Shaping a minibinder against NIF3

A proline in a short loop just beyond a helix is the most distinctive residue of this site on NGG1p interacting factor NIF3, from Candidatus Lambdaproteobacteria. Around it lie helices bearing a mix of nonpolar and charged side chains. All structures and binding effects described here are computed, and none has been measured.

The target sequence, possibly one domain of the protein: MVKLICYCPPEAEELILQTLGDLGVGQFGLYDHWSLSSEVTETFRPLEGANPSKGKLGRLSRVQSRRLEFQCAKADYLRLVEAIKQVHPYQTPAIEVWALLYP

The starting 85-residue minibinder: GRSRLFSAEEMRYFKRVVYRFIRRIGRFFDSEEFEKELKSAKSAAELAKLLREMREKLESSGKDSREVRRLIRLLRLMERFFRRQ

This is the structural model for those sequences.
């Protein structure tokens, strides 16, 4: 199993959750669409040449974001990362995949 | 349920996502009419209608490839998402 982590603005959360759930993420027993989420503050400074969706070039920005956590089979993560990119507002969304030692 | 109005920020996000799909469909068809409909859309119901039209056009085209099948699946998913808002 791997943990798949996606960071997004609040307005994108619901569509991302529905997209991954409809692709079979979070299915176990009598449940589907299972995920975990938390509120985070992203801090960054857009550099020259960036085309930021939020923040201003050369200034330290603080943006409220959602951290969405999913689990999936190791064989599936590339397909799921690609699906997130299709519905994510950013061209280069922050997505992480972590190997799980347990379960 | 009932279609809800999106905030300006929500609508900008959804339109950006739908626009990327319109550009991908534009590799197969003239997509100018879809772009006009997207520009004027103001509600979840209007976005769902647009996504249905896009999916139906792609389905009726006779084109069948892995890319087309993936597009149809995502369009159907998004159509359902907006209908439920």
């Amino acid at each position: 199993m791997v943990k798949l982590i996606c960071y997004c603005p609040p307005e994108a959360e619901e569509l991302i959750l529905q997209t991954l759930g409809d692709l079979g993420v979070g299915q176990f027993g009598l449940y589907d669409h299972w995920s975990l989420s938390s509120e985070v503050t992203e801090t960054f400074r857009p550099l020259e040449g960036a085309n930021p969706s939020k923040g201003k070039l050369g200034r330290l920005s603080r943006v409220q974001s959602r951290r969405l956590e999913f689990q999936c089979a190791k064989a599936d993560y590339l397909r799921l990362v690609e699906a997130i990119k299709q519905v994510h507002p950013y061209q280069t969304p922050a997505i992480e995949v972590w190997a799980l030692l347990y379960p | 349920g009932r279609s809800r109005l999106f905030s300006a920020e929500e609508m900008r996000y959804f339109k950006r996502v739908v626009y990327r799909f319109i550009r991908r469909i534009g590799r197969f068809f003239d997509s100018e009419e879809f772009e006009k409909e997207l520009k004027s859309a103001k509600s979840a119901a209007e976005l769902a209608k647009l996504l249905r039209e896009m999916r139906e056009k792609l389905e009726s085209s006779g084109k069948d490839s892995r890319e087309v099948r993936r597009l149809i699946r995502l369009l159907r998913l998004m159509e359902r998402f907006f209908r439920r808002q």

The binder meets the target through helices 1 and 4. Every change is in the binder, and each variant is built on and compared with the reference, the best design so far.

What does p.Phe29Ile do at a loop position with no steady target contact?

Result: The change is predicted to be neutral, and the reference stands. Ile29 also stays clear of the target, which probably explains the tolerance.

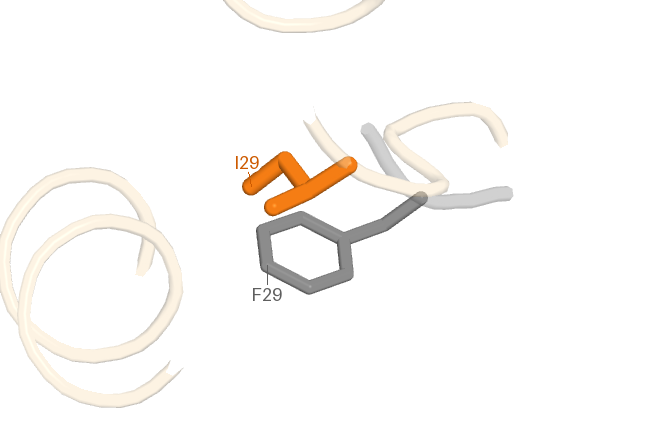
The p.Phe29Ile site has no target residue near enough to draw; close-ups show old side chains in gray, new ones in orange and target residues in blue. These views use one predicted model apiece and draw its polar contacts as dashes; the description keeps to bonds found in a majority of the models.

In helix 1, Tyr13 packs against target Glu11, Ala12 and Pro89 and hydrogen-bonds to the backbone of target Val87, while Phe21 rests on target Gln86. How does p.Tyr13Lys + p.Phe21Val fare?

Result: The pair is computed to be unfavorable and is dropped. No reliable bound arrangement emerges. A charge beside nonpolar residues or lost bulk at position 21 could be responsible.

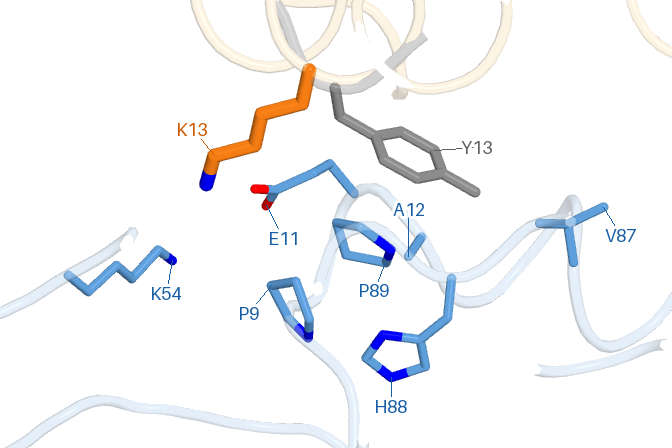
p.Tyr13Lys, overlaid on the earlier design's pose, near target Glu11, Ala12, Val87 and Pro89.

With Tyr13 making those same contacts and helix 1's Arg24 hydrogen-bonding to target Gln86, what follows from p.Tyr13Val + p.Arg24Glu?

Result: This variant is predicted to be strongly beneficial and becomes the reference. Val13 keeps the packing without the hydrogen bond, and Glu24 only grazes Gln86. Binder Arg16 and Val17 now pack on target Pro89, and binder Arg20 bonds to the backbone of target Tyr90. A smaller residue 13 may let the helix settle against the loop, though neither change is tested alone.

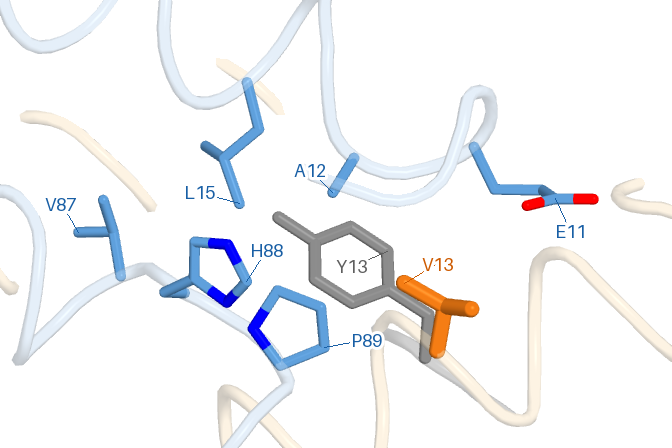
p.Tyr13Val among target Glu11, Ala12, Leu15 and Pro89.

Glu10 in helix 1 lies against target Glu11, and Arg80 in helix 4 forms a salt bridge with target Asp22. What is the effect of p.Glu10Leu + p.Arg80Phe?

Result: The effect is computed to be strongly unfavorable, so the reference stays. The binder cannot be placed with confidence. Losing the salt bridge is a plausible cause, as is putting greasy side chains beside acidic ones.

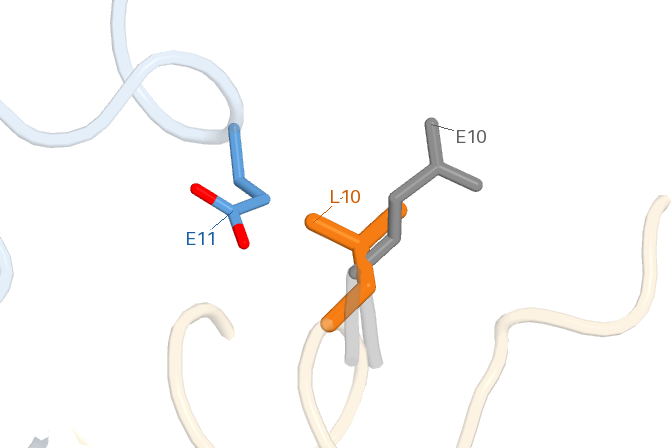
p.Glu10Leu beside target Glu11.

Phe81 in helix 4 covers target Glu14, Leu15 and Gln18. How does p.Phe81His compare?

Result: It is predicted to be strongly deleterious and is discarded. His81 retains Glu14 and Leu15 but misses Gln18, and packing on target Pro89 and Ala83 is lost elsewhere. The smaller, more polar ring probably covers this patch less well.

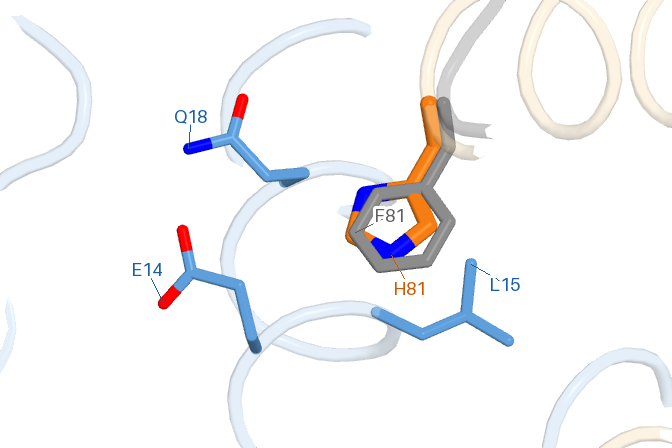
p.Phe81His facing target Glu14, Leu15 and Gln18.

What about p.Arg23Gln + p.Phe81Leu, which replaces that same ring and a helix 1 arginine that just brushes target Gln91?

Result: The combination is computed to be strongly unfavorable and is not kept. It yields no dependable model of the complex. Since Arg23 contributes little contact, the loss of the broad phenyl ring is the likelier cause.

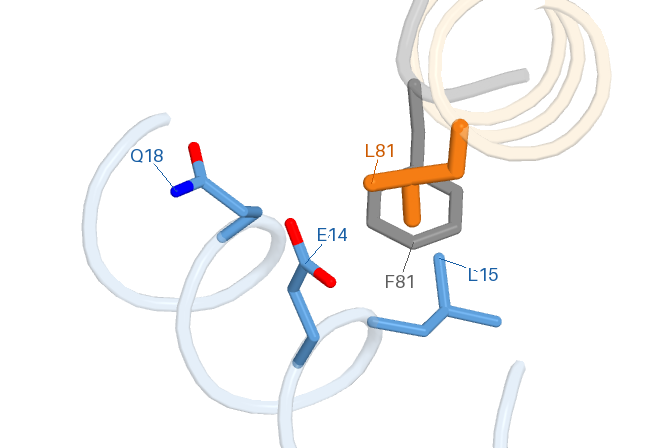
p.Phe81Leu facing target Glu14, Leu15 and Gln18.

Phe21 now lies on target Gln86 and Val87, with Glu24 at the fringe of Gln86. What does p.Phe21Tyr + p.Glu24Arg do?

Result: Together they are predicted to be strongly deleterious, leaving the reference in place. Both new residues hydrogen-bond to Gln86, but Tyr21 leaves Val87, and packing on target Leu15, Ala83 and Pro89 is lost elsewhere. The added polar bonds apparently fail to repay the lost nonpolar contact.

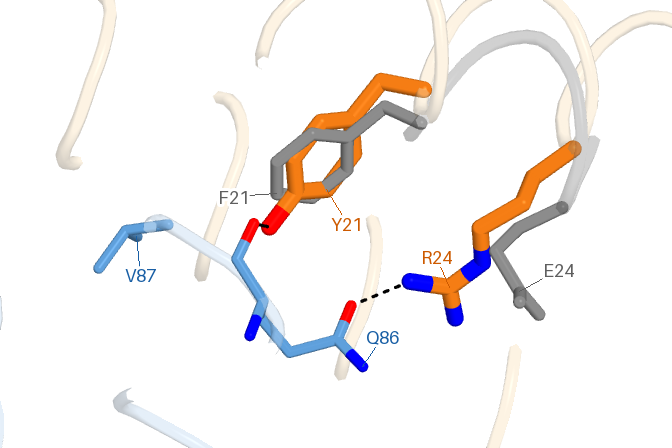
p.Phe21Tyr + p.Glu24Arg beside target Gln86 and Val87.

Arg20 in helix 1 hydrogen-bonds to the backbone of target His88, Pro89 and Tyr90, and Arg80 pairs with target Asp22. How does p.Arg20Val + p.Arg80Lys perform?

Result: This pair is computed to be strongly unfavorable and is set aside. Its position on the target is uncertain. Lysine keeps the charge at position 80, whereas valine's side chain cannot hydrogen-bond to the loop, making position 20 the stronger suspect.

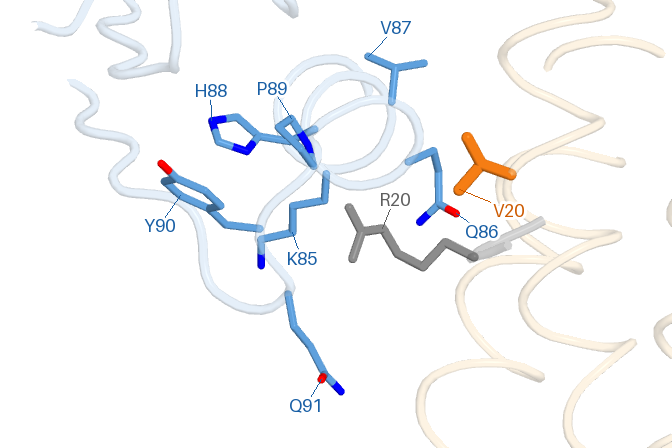
p.Arg20Val beside target His88, Pro89 and Tyr90.

Glu9 in helix 1 sits against the like charge of target Glu11, and Leu77 in helix 4 packs on target Asp22 and Leu23. What comes of p.Glu9Arg + p.Leu77Ile?

Result: The variant is predicted to be beneficial and is the new reference. Arg9 forms a salt bridge with Glu11, and Ile77 adds target Thr19 to its packing. Relieved repulsion and a snugger fit may both help, and their shares cannot be separated.

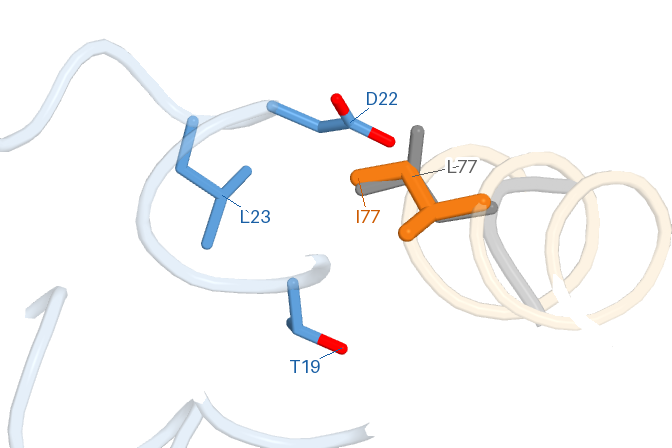
p.Leu77Ile against target Thr19, Asp22 and Leu23.

On this reference, Phe81 still spans target Glu14, Leu15 and Gln18. What does p.Phe81His do here?

Result: The change is computed to be unfavorable and is not adopted. His81 again misses Gln18, while binder Phe14 leaves target Leu15 and binder Arg16 leaves target Pro89. The repeat suggests that the phenyl ring steadies the wider interface.

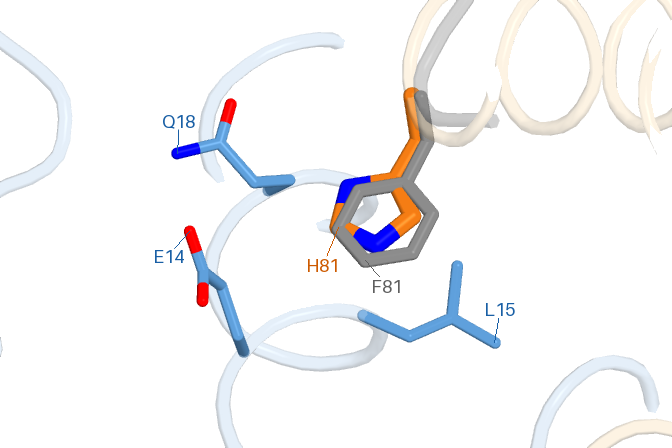
p.Phe81His near target Glu14, Leu15 and Gln18.

Phe14 in helix 1 touches target Leu15, and Met78 in helix 4 touches target Val87. How does p.Phe14Tyr + p.Met78Leu turn out?

Result: The outcome is predicted to be neutral, so the reference holds. Tyr14 merely skims target Glu11, while Leu78 packs on Leu15, perhaps making up for the contact that position 14 gives up.

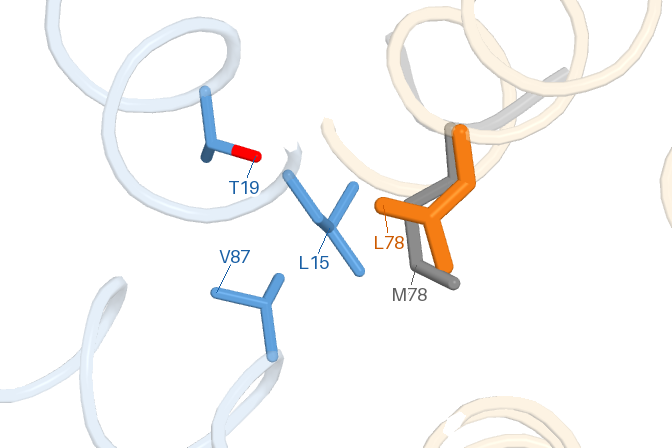
p.Met78Leu near target Leu15, Thr19 and Val87.

Arg20 bonds to the backbone of target Tyr90, and Leu74 in helix 4 packs on target Ala83 and Gln86. What happens with p.Arg20Phe + p.Leu74Phe?

Result: These changes are predicted to be strongly deleterious and are dropped. No convincing complex is modelled. Phe20 has no side-chain donor for the loop, and Phe74 may crowd the target helix; either could suffice.

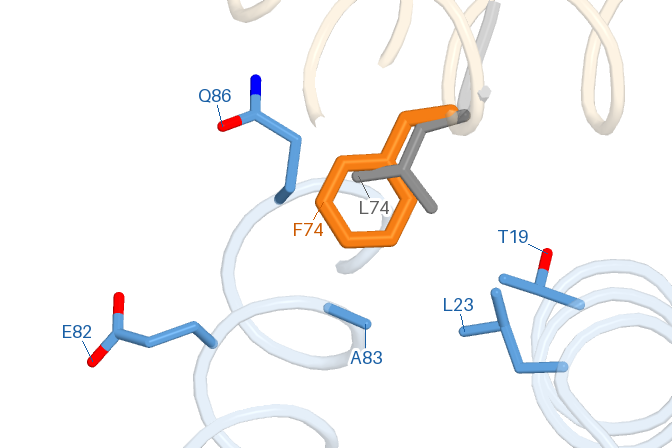
p.Leu74Phe, overlaid on the earlier design's pose, near target Leu23, Ala83 and Gln86.

Arg16 in helix 1 leans on target Pro89, close to Arg20's bond with target Tyr90. What is expected of p.Arg16Asn + p.Arg20Met?

Result: The variant is computed to be unfavorable, and the reference remains. Asn16 still touches Pro89. Met20 packs on target Gln91 and makes a backbone hydrogen bond with target Gln86, but the Tyr90 bond is gone. Length without a charged tip seems insufficient, though Asn16 may share the blame.

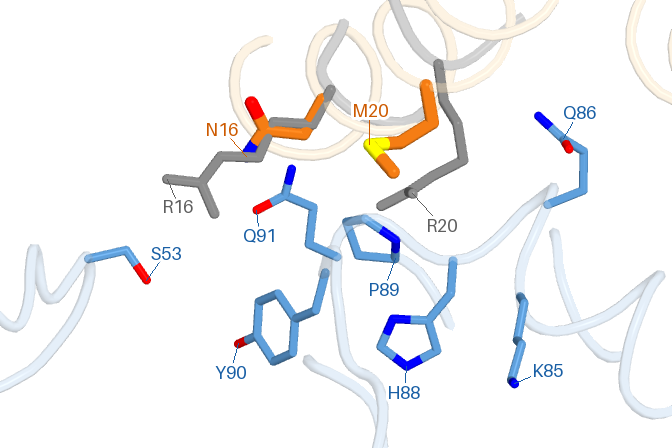
p.Arg16Asn + p.Arg20Met around target Gln86, Pro89, Tyr90 and Gln91.

Val13 sits on target Glu11, Ala12 and Pro89, and Arg20 holds the target Tyr90 backbone. How does p.Val13Ile + p.Arg20Val compare?

Result: It is predicted to be strongly deleterious and goes no further. Ile13 trades Ala12 for target Pro9, Val20 hardly reaches target Gln86, and binder Phe14 loses target Leu15. The missing loop bond is a likely cause, although extra bulk at position 13 may contribute.

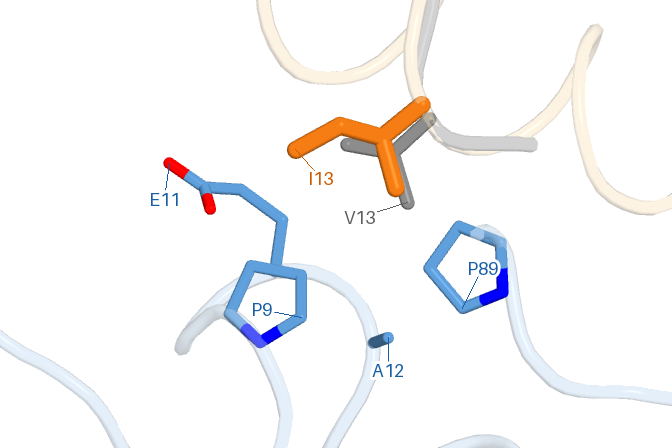
p.Val13Ile among target Pro9, Glu11, Ala12 and Pro89.

What does p.Val13Thr alone do at that spot on target Glu11, Ala12 and Pro89?

Result: This change is predicted to be neutral, and valine stays. Thr13, similar in shape, keeps its packing on Glu11 and Pro89. A new hydrogen bond to Glu11 may offset the lost Ala12 contact.

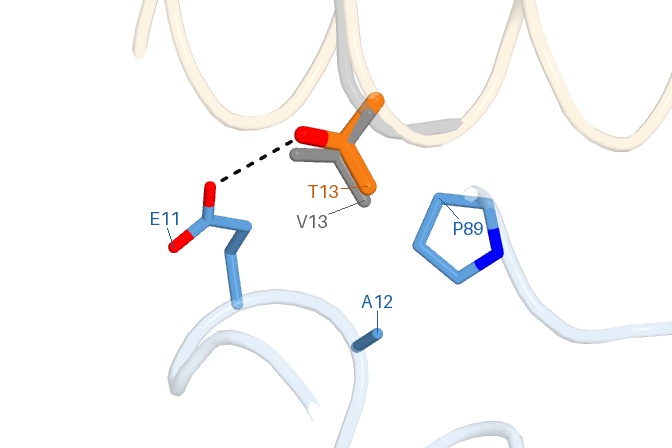
p.Val13Thr beside target Glu11, Ala12 and Pro89.

In helix 4, Met78 contacts target Val87 and Arg84 lightly touches target Gln18. What follows from p.Met78Leu + p.Arg84Thr?

Result: The pair is computed to be neutral and is not carried forward. Leu78 packs on target Leu15 and Val87, and Thr84 makes no lasting contact. Leucine appears to do methionine's job, while position 84 seems peripheral.

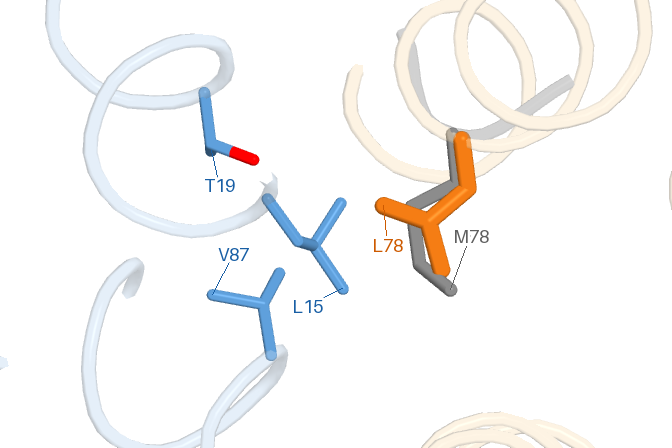
p.Met78Leu with target Leu15, Thr19 and Val87.

What is the effect of p.Arg20Lys on the residue that bonds to the backbone of target Tyr90?

Result: The change is computed to be favorable and joins the reference. Lys20 hydrogen-bonds to the backbone of target Lys85, His88 and Tyr90, although binder Arg70 loses a bond to target Gln86. Lysine's compact ammonium group probably fits well among the carbonyl oxygens where the target helix turns into the loop.

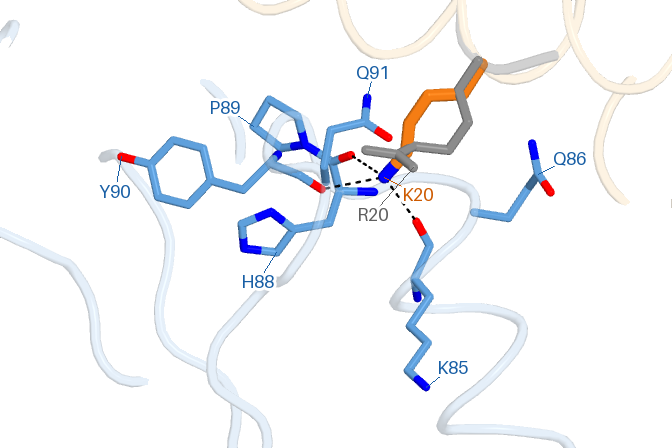
p.Arg20Lys beside target Lys85, His88 and Tyr90.

The best design overall carries p.Glu9Arg + p.Tyr13Val + p.Arg20Lys + p.Arg24Glu + p.Leu77Ile. It has a confidently modelled interface and is predicted to bind far better than the starting design.

Its sequence: GRSRLFSAREMRVFKRVVYKFIREIGRFFDSEEFEKELKSAKSAAELAKLLREMREKLESSGKDSREVRRLIRLLRIMERFFRRQ

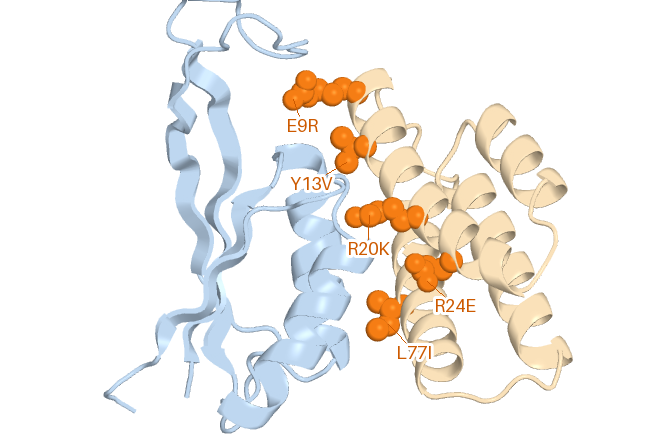
The final complex, with the target in pale blue, the binder in pale orange and side chains that differ from the start as orange spheres.

For this target, the predictions favor a long, positively charged donor at binder position 20, lysine over arginine, to engage the backbone around target His88. They favor phenylalanine at 81, across target Glu14, Leu15 and Gln18, and a small branched residue, valine or threonine, at 13 beside target Pro89. Binder Val17, Phe21, Leu74, Ile77 and methionine or leucine at 78 supply the packing on target Leu15, Thr19, Leu23, Ala83 and Val87. Arginines at 9 and 80 complement target Glu11 and Asp22, although neither is tested alone.

The predictions argue against histidine at 81 and, on evidence from paired changes, against leucine there, nonpolar residues at 20, and trading packing for extra hydrogen bonds to target Gln86. Binder positions 29 and 84 appear to matter little.